Q: The target is bacterial riboflavin synthase: MFTGIVEELGFLKARNPAYLHIGAKLVLESLKVGDSIAVNGVCLTVTSFDSSSFHADIMPETLRLSNLGKLSSDSPLNLERALTLNSRMGGHLVQGHVDGTARLVSSVPDGSARLLTFETDQDLTRYMVHKGFVAVNGVSLTITDLQAKRFSISLVNLSGKSTNLGLLKPGDTVNIETDIIGKYVEKLCRTERGISPEFLAENGF

The starting binder is a nanobody: QVQLVESGGALVQPGGSLRLSCAASGFTISALYVRWYRQAPGKEREWVAGMFVAQGLPSYEDSVKGRFTISRDDARNTVYLQMNSLKPEDTAVYYCNVAGFDDYWGQGTQVTVSS

Predicted complex (target, then binder):
């Protein structure tokens, strides 16, 4: 589980169909084999590490469903370590299970921020709401505008300088994870019978 | 307006060393990512090295790893590429890039490695 608050940018050192080798610094502190690190919002399990890098296994489906299959050695990577019991929840609950990808269609200045507009599959936007959360390359963001195939976010200067969202150009592909609360609410609201408001309350909804 | 000016390109013998500089003017370097690229005659431009400004974490293309070092001097607003154990295949025009919301490129500096 993650928060969508990126801790550092890493570098791809090597990729093949079975694993990623990633250069890092901060996320290696107190790291153990078997720990989880989100890489562009994809939860990966650490299989080995040294003082400057880690390896993580990657499944073929993950390569197909995310932008991790198209990384190059100059690709900066958003990294976040999994939550501990003492972690602060700075963003929202992020599983690290990417639902799909989106493409940047525009990036325009908006005062001291930037307005980024993404185009995505209509099935993904059905789980989104205005002012709801979305994880973009593992960054927790608030949706400022929403249409059938598009959504927008406002990227503040700090997030632009501390994440790979500040390097995006029109046509670039990003990983999307919709809010898990949105998925459950959409599933339950489509059912004419079944789950009651009481069940939702009893299960933490 | 931002300008980047590379310097330090020269003719050197194989095994030699050279230090490239990339000086920024018109702004303080606050970019997310500083990079060096090179382009040999008849080839496409290729990435050589990069560094995230906030962390100072460097990354290198495999063929230069252990020989080249990227660094910066914030007081001089300058990025460096130290090149050691130079080989003839390192012969290229070297370009500096500062990436962020706006991308800036230098004009390039020629490095030639030959006997």
């Amino acid at each position: 589980m993650f928060t969508g608050i990126v801790e550092e940018l890493g570098f791809l050192k090597a990729r093949n169909p079975a694993y990623l080798h990633i250069g890092a610094k901060l996320v290696l502190e107190s790291l153990k084999v078997g720990d989880s690190i989100a890489v562009n919002g994809v939860c990966l399990t650490v299989t080995s590490f040294d003082s400057s890098s880690f390896h993580a296994d990657i499944m073929p489906e993950t390569l197909r469903l995310s932008n991790l299959g198209k990384l190059s050695s100059d690709s900066p990577l958003n990294l976040e370590r999994a939550l501990t019991l003492n972690s602060r929840m700075g963003g929202h609950l992020v599983q690290g299970h990417v639902d799909g990808t989106a493409r940047l269609v525009s990036s325009v200045p908006d005062g001291s921020a930037r307005l980024l507009t993404f185009e995505t599959d209509q099935d993904l936007t059905r789980y989104m709401v205005h002012k709801g959360f979305v994880a973009v390359n593992g960054v927790s963001l608030t949706i400022t505008d929403l249409q059938a195939k598009r959504f927008s976010i406002s990227l503040v200067n700090l997030s632009g300088k501390s994440t790979n969202l500040g390097l995006l150009k029109p046509g670039d592909t990003v990983n999307i994870e919709t809010d898990i609360i949105g998925k459950y609410v959409e599933k339950l609201c489509r059912t004419e019978r079944g789950i009651s408001p009481e069940f939702l309350a009893e299960n933490g909804f | 307006q931002v300008q980047l000016v590379e310097s330090g390109g020269a003719l050197v013998q194989p095994g030699g060393s050279l230090r490239l500089s990339c000086a920024a003017s018109g702004f303080t370097i606050s970019a997310l990512y500083v990079r060096w690229y090179r382009q040999a005659p008849g080839k496409e431009r290729e990435w050589v090295a990069g560094m995230f400004v906030a962390q100072g974490l460097p990354s290198y293309e495999d063929s230069v790893k252990g020989r080249f070092t990227i660094s910066r001097d914030d007081a001089r607003n300058t990025v460096y590429l130290q090149m050691n154990s130079l080989k003839p295949e390192d012969t290229a025009v070297y370009y500096c890039n500062v990436a962020g919301f706006d991308d800036y490129w230098g004009q390039g500096t020629q490095v030639t490695v030959s006997s």

Where do they meet?

A: Numbering sequentially along each chain, the binder's Leu32 and Tyr33 (CDR1) and Phe52 and Leu57 (CDR2) cover a hydrophobic patch formed by target Leu9, Phe11, Pro76 and Leu167. In CDR3, Phe101 lies against target Arg114 and Leu155. Binder Arg35 and Asp103 form salt bridges with target Asp74 and Lys169, respectively. All structures and changes in binding here are computed, not measured.

Q: Is the first trial, Leu32Ser + Ser59Leu, expected to enhance or reduce affinity?

A: It is expected to reduce it sharply. Leu32 originally touches target Leu9, Lys161 and Leu167, and Ser59 in CDR2 touches target Phe11. The variant has no reliable placement. Losing leucine's hydrophobic surface may matter, but the edits are not separated.

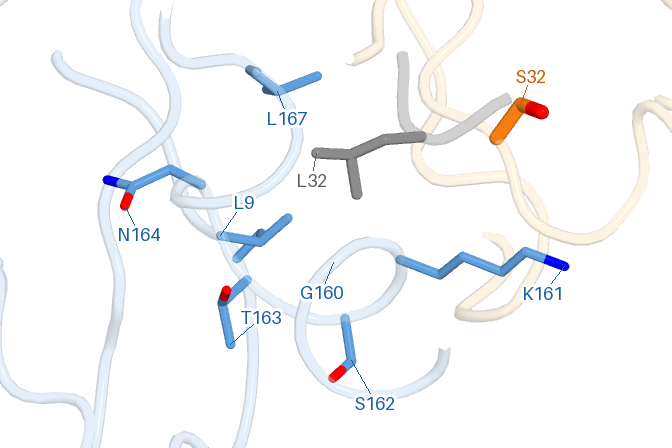
Leu32Ser near target Leu9, Lys161 and Leu167, with the old side chain gray, the new one orange and target residues blue. Only one of the repeated predictions is pictured each time, with dashes for its possible hydrogen bonds; the text goes by what most predictions agree on, which may be fewer bonds.

Q: Where does Pro58Ile + Ser59His stand relative to the starting design?

A: Ahead in predicted binding, so it becomes the baseline for further edits. Before and after, CDR2 position 58 grazes target Phe11 and position 59 rests against it. Histidine's ring may suit that aromatic neighbor, though either edit could be responsible.

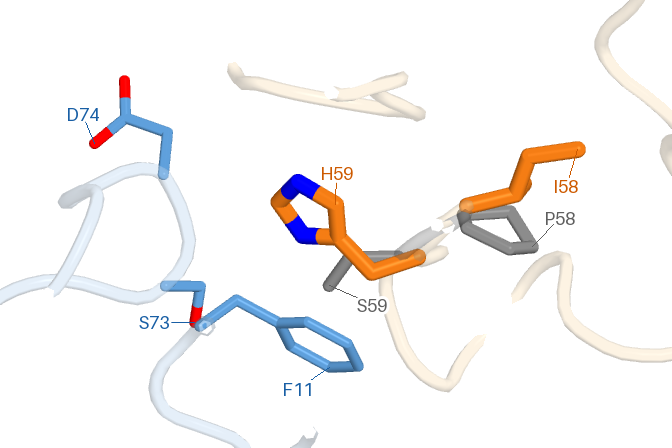
Pro58Ile + Ser59His beside target Phe11, Ser73 and Asp74.

Q: Does Ala99Leu improve recognition of the target?

A: No, predicted recognition worsens greatly. This CDR3 alanine only brushes target Leu167, whereas leucine packs against it. The added contact does not explain the loss; perhaps there is little room for bulk.

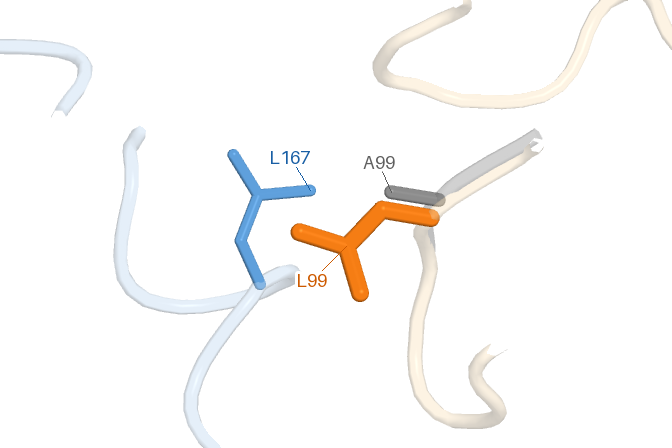
Ala99Leu beside target Leu167.

Q: In the model, does His59Phe tighten or loosen the complex?

A: It loosens it considerably. Both rings contact target Phe11, so the contacts leave this unexplained. Histidine's smaller size or polarity may fit better.

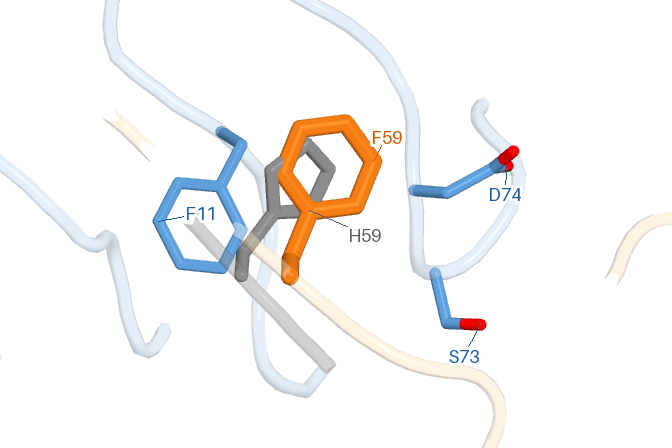
His59Phe with target Phe11, Ser73 and Asp74.

Q: Consider His59Ser + Phe101Trp. Does it raise, lower or preserve binding?

A: It lowers predicted binding. Serine still meets target Phe11. Tryptophan keeps contact with target Arg114, Leu155 and Gly166, but loses Gly160 and the backbone hydrogen bond to Gly166. The cost could come from either edit.

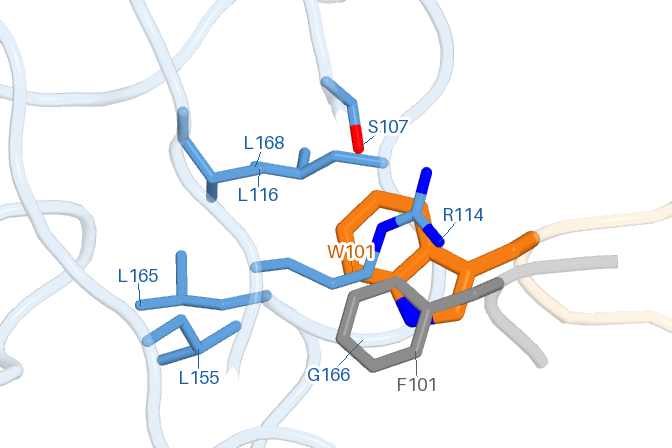
Phe101Trp among target Arg114, Leu155 and Gly166.

Q: Would Leu32Ala + Tyr33Asn disrupt binding?

A: Yes, severe disruption is predicted, with no dependable bound arrangement. In the baseline, both residues touch target Leu167, Leu32 also reaches target Leu9, and Tyr33 hydrogen-bonds to the backbone of target Asp74. Shrinking both probably strips away much of CDR1's packing.

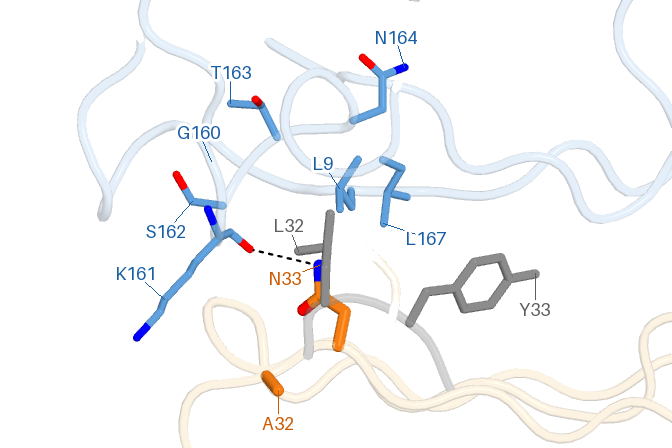
Leu32Ala + Tyr33Asn near target Leu9, Lys161 and Leu167.

Q: Is Leu57Asp + Gly100Arg expected to enhance or reduce affinity?

A: It is expected to reduce it. Position 57 trades target Phe11 for Lys25 and brings a negative charge near target Glu8, a likely repulsion. In CDR3, Arg100 replaces a backbone hydrogen bond to target Lys169 with a hydrogen bond to target Asn157 and contact with Lys161.

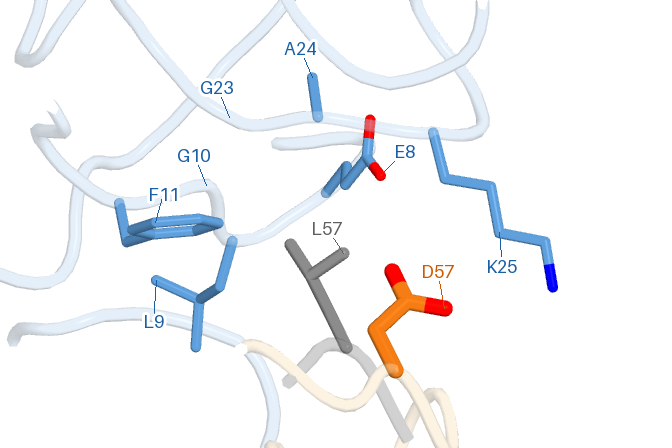
Leu57Asp near target Glu8, Phe11 and Lys25.

Q: Where does Gln55Asp + His59Ser stand against the baseline?

A: Behind it in predicted binding. CDR2 position 55 keeps its backbone hydrogen bond to target Lys25, but aspartate sits near the similarly charged target Glu8. Ser59 still touches target Phe11. Repulsion, the missing histidine or both could account for it.

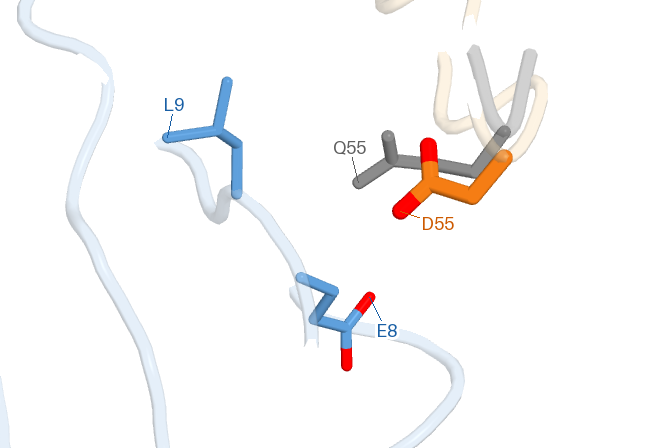
Gln55Asp beside target Glu8 and Leu9.

Q: Does Phe52Gly + Leu57His confer better recognition?

A: No, modelled recognition is far worse, and the binder's position becomes uncertain. Baseline Phe52 spans target Leu9, Gly10, Phe11 and Pro76, with Leu57 also on Phe11. Removing the ring and making its neighbor polar probably leaves this patch poorly covered.

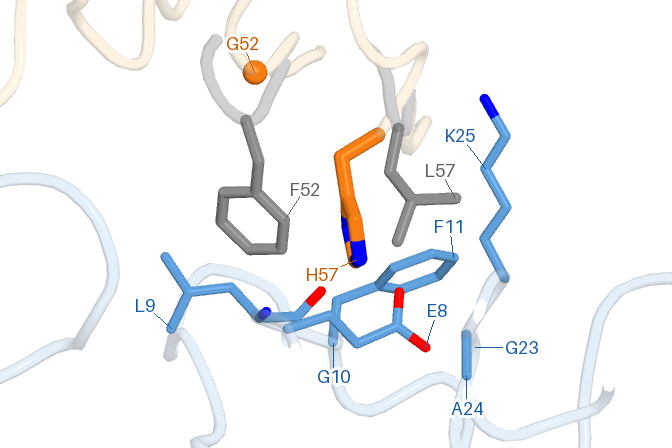
Phe52Gly + Leu57His overlaid on the baseline pose, near target Leu9, Gly10 and Phe11.

Q: Does Phe52Tyr tighten or loosen the modelled complex?

A: It loosens it. Tyrosine retains target Leu9 and Pro76 but loses Gly10 and Phe11. The added hydroxyl may shift the ring in these largely nonpolar surroundings.

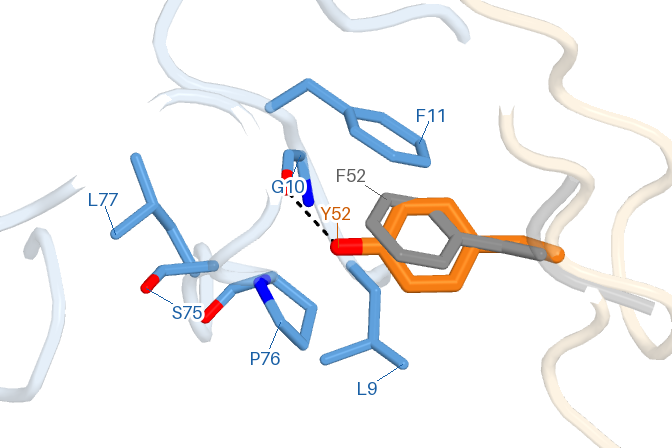
Phe52Tyr with target Leu9, Gly10, Phe11 and Pro76.

Q: Take Leu32Ile + Phe52Leu. Does it raise, lower or preserve binding?

A: It roughly preserves predicted binding, and the baseline stays. Ile32 leaves target Leu9, keeps Leu167 and adds Lys161 and Gly166. Leu52 holds target Leu9, Phe11 and Pro76, losing only Gly10. Both remain hydrophobic, which may be why the pair is tolerated.

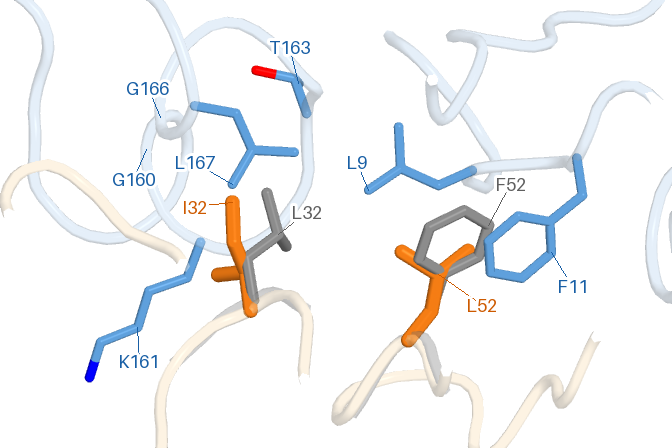
Leu32Ile + Phe52Leu near target Leu9, Phe11, Lys161 and Leu167.

Q: Would Ala54Arg + Phe101Trp disrupt binding?

A: No, it enhances predicted binding, and both edits join the baseline. In CDR2, Ala54 has no consistent contact, while arginine brushes target Lys161 and Ser162. Trp101 gives up target Gly166, keeps Arg114, Leu155 and Gly160, and adds Ala113, Val156 and Asn157. The broader ring plausibly helps, but it also appears in a losing trial with His59Ser, so neither edit earns the credit alone.

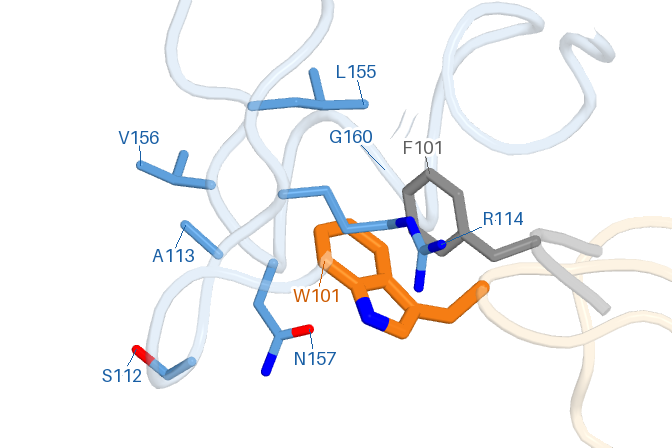
Phe101Trp among target Ala113, Arg114, Leu155, Val156 and Asn157.

Q: Should Leu32Phe + Phe52Leu enhance or reduce affinity?

A: A large reduction is expected. Phe32 loses target Leu9 and Leu167, touching only Lys161 and Ser162, while Leu52 loses target Gly10 and Phe11. Since Leu52 is tolerated alongside Ile32 on the earlier baseline, the bulky ring at 32 is the likelier cause.

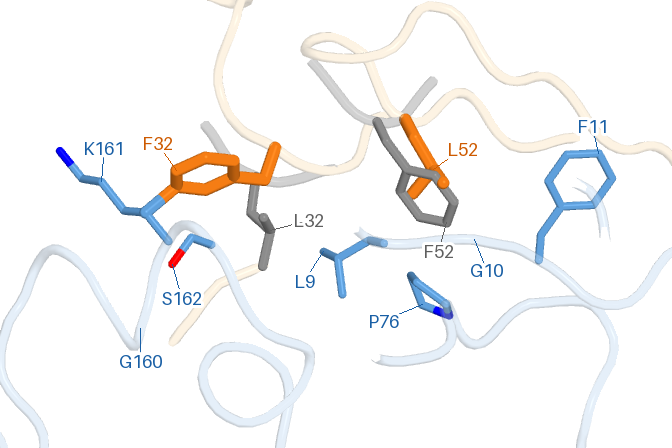
Leu32Phe + Phe52Leu with target Leu9, Phe11, Pro76 and Lys161.

Q: How does Phe52Ala + Asp103Trp compare with the baseline?

A: It falls far behind in predicted binding, with no clear docking position. Alanine is too short to replace Phe52's ring over target Leu9, Phe11 and Pro76, and tryptophan cannot form CDR3's salt bridge to target Lys169. Either loss could dominate.

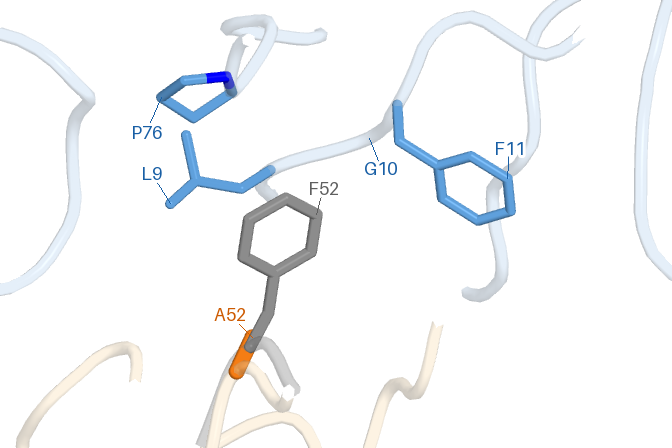
Phe52Ala overlaid on the baseline pose, beside target Leu9, Phe11 and Pro76.

Q: Does Leu32Glu + Asp102Leu improve recognition?

A: No, predicted recognition drops steeply, and no convincing complex emerges. Baseline Leu32 contacts target Leu9, Ser162 and Leu167, whereas Asp102 in CDR3 has no regular partner on the target. A charge between two target leucines seems the more probable problem.

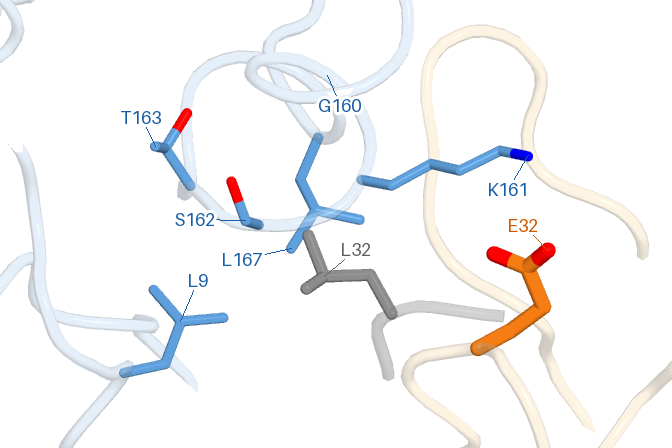
Leu32Glu overlaid on the baseline pose, near target Leu9, Ser162 and Leu167.

Q: In the model, does Arg35Lys tighten or loosen the complex?

A: It tightens it, and Lys35 is carried forward. This CDR1 position loses its salt bridge to target Asp74 and makes no lasting contact, while binder Tyr33 gains packing against Asp74. The smaller lysine may let its neighbor settle, though the contacts do not fully explain the gain.

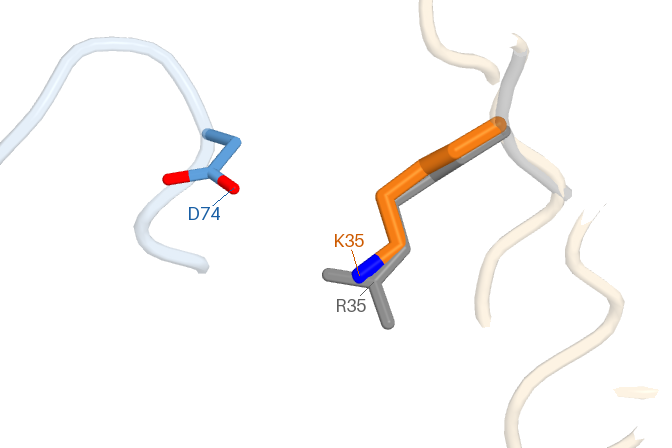
Arg35Lys near target Asp74.

Q: Consider Leu57His alone. Does it raise, lower or preserve binding?

A: It lowers predicted binding greatly. Leucine lies against target Phe11 and Ala24, while histidine meets Lys25 instead, and binder Gln55 loses its backbone hydrogen bond to that lysine. A polar ring seems a poor substitute for leucine's nonpolar packing.

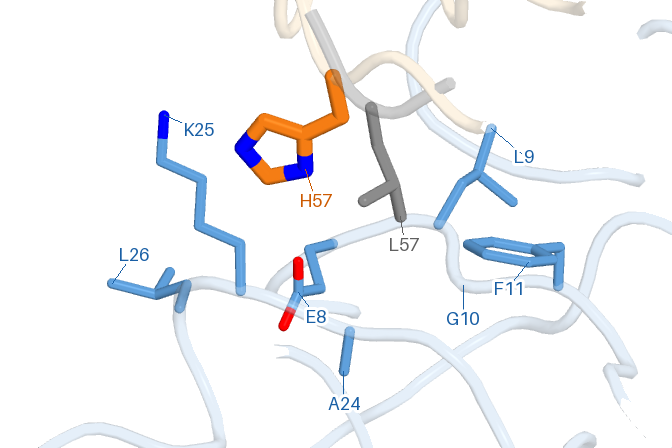
Leu57His with target Phe11, Ala24 and Lys25.

Q: Would Leu32Tyr disrupt binding?

A: Yes, predicted binding suffers badly. Leucine touches target Leu9, Lys161, Ser162 and Leu167, and tyrosine holds none of them. Binder Phe52 also loses target Gly10 and Phe11, suggesting that an oversized residue here disturbs the neighboring loop.

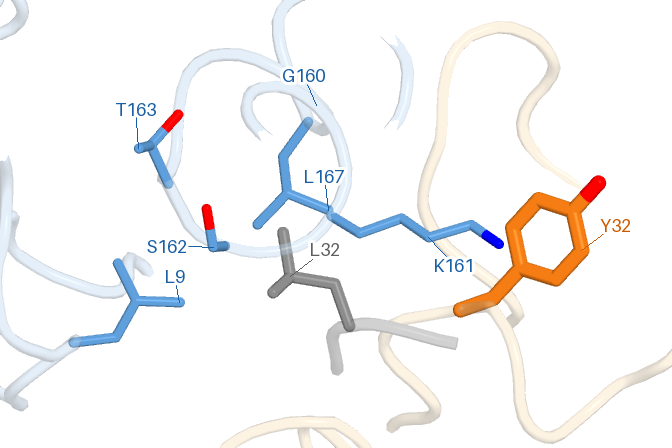
Leu32Tyr near target Leu9, Lys161, Ser162 and Leu167.

Q: Which design comes out best overall?

A: The one carrying Arg35Lys + Ala54Arg + Pro58Ile + Ser59His + Phe101Trp. Its interface is confidently modelled, and it is predicted to bind far better than the start: QVQLVESGGALVQPGGSLRLSCAASGFTISALYVKWYRQAPGKEREWVAGMFVRQGLIHYEDSVKGRFTISRDDARNTVYLQMNSLKPEDTAVYYCNVAGWDDYWGQGTQVTVSS

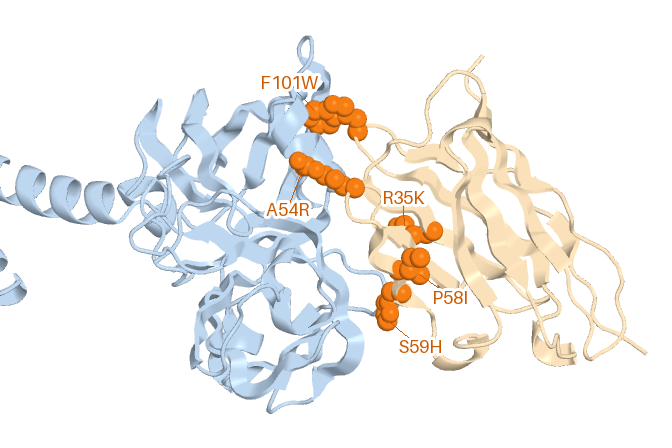
The final complex, with the target pale blue, the binder pale orange and side chains that differ from the start as orange spheres.

Q: What does this target want from a binder?

A: The predictions favor well-fitted hydrophobic side chains over target Leu9, Phe11, Pro76 and Leu167, supplied by binder Leu32, Tyr33, Phe52 and Leu57. Position 32 appears to need a medium aliphatic residue, and 52 a sizeable nonpolar one. Elsewhere on the binder, they favor histidine over phenylalanine at 59, lysine over arginine at 35, and alanine over leucine at 99. An aromatic at 101 covers target Arg114 and Leu155, with tryptophan favored when paired with binder Arg54.

They disfavor aromatic rings at 32, tyrosine at 52 and histidine at 57. Less directly, the paired edits argue against small or charged residues at 32, tiny ones at 52, and acidic ones at 55 or 57, close to target Glu8.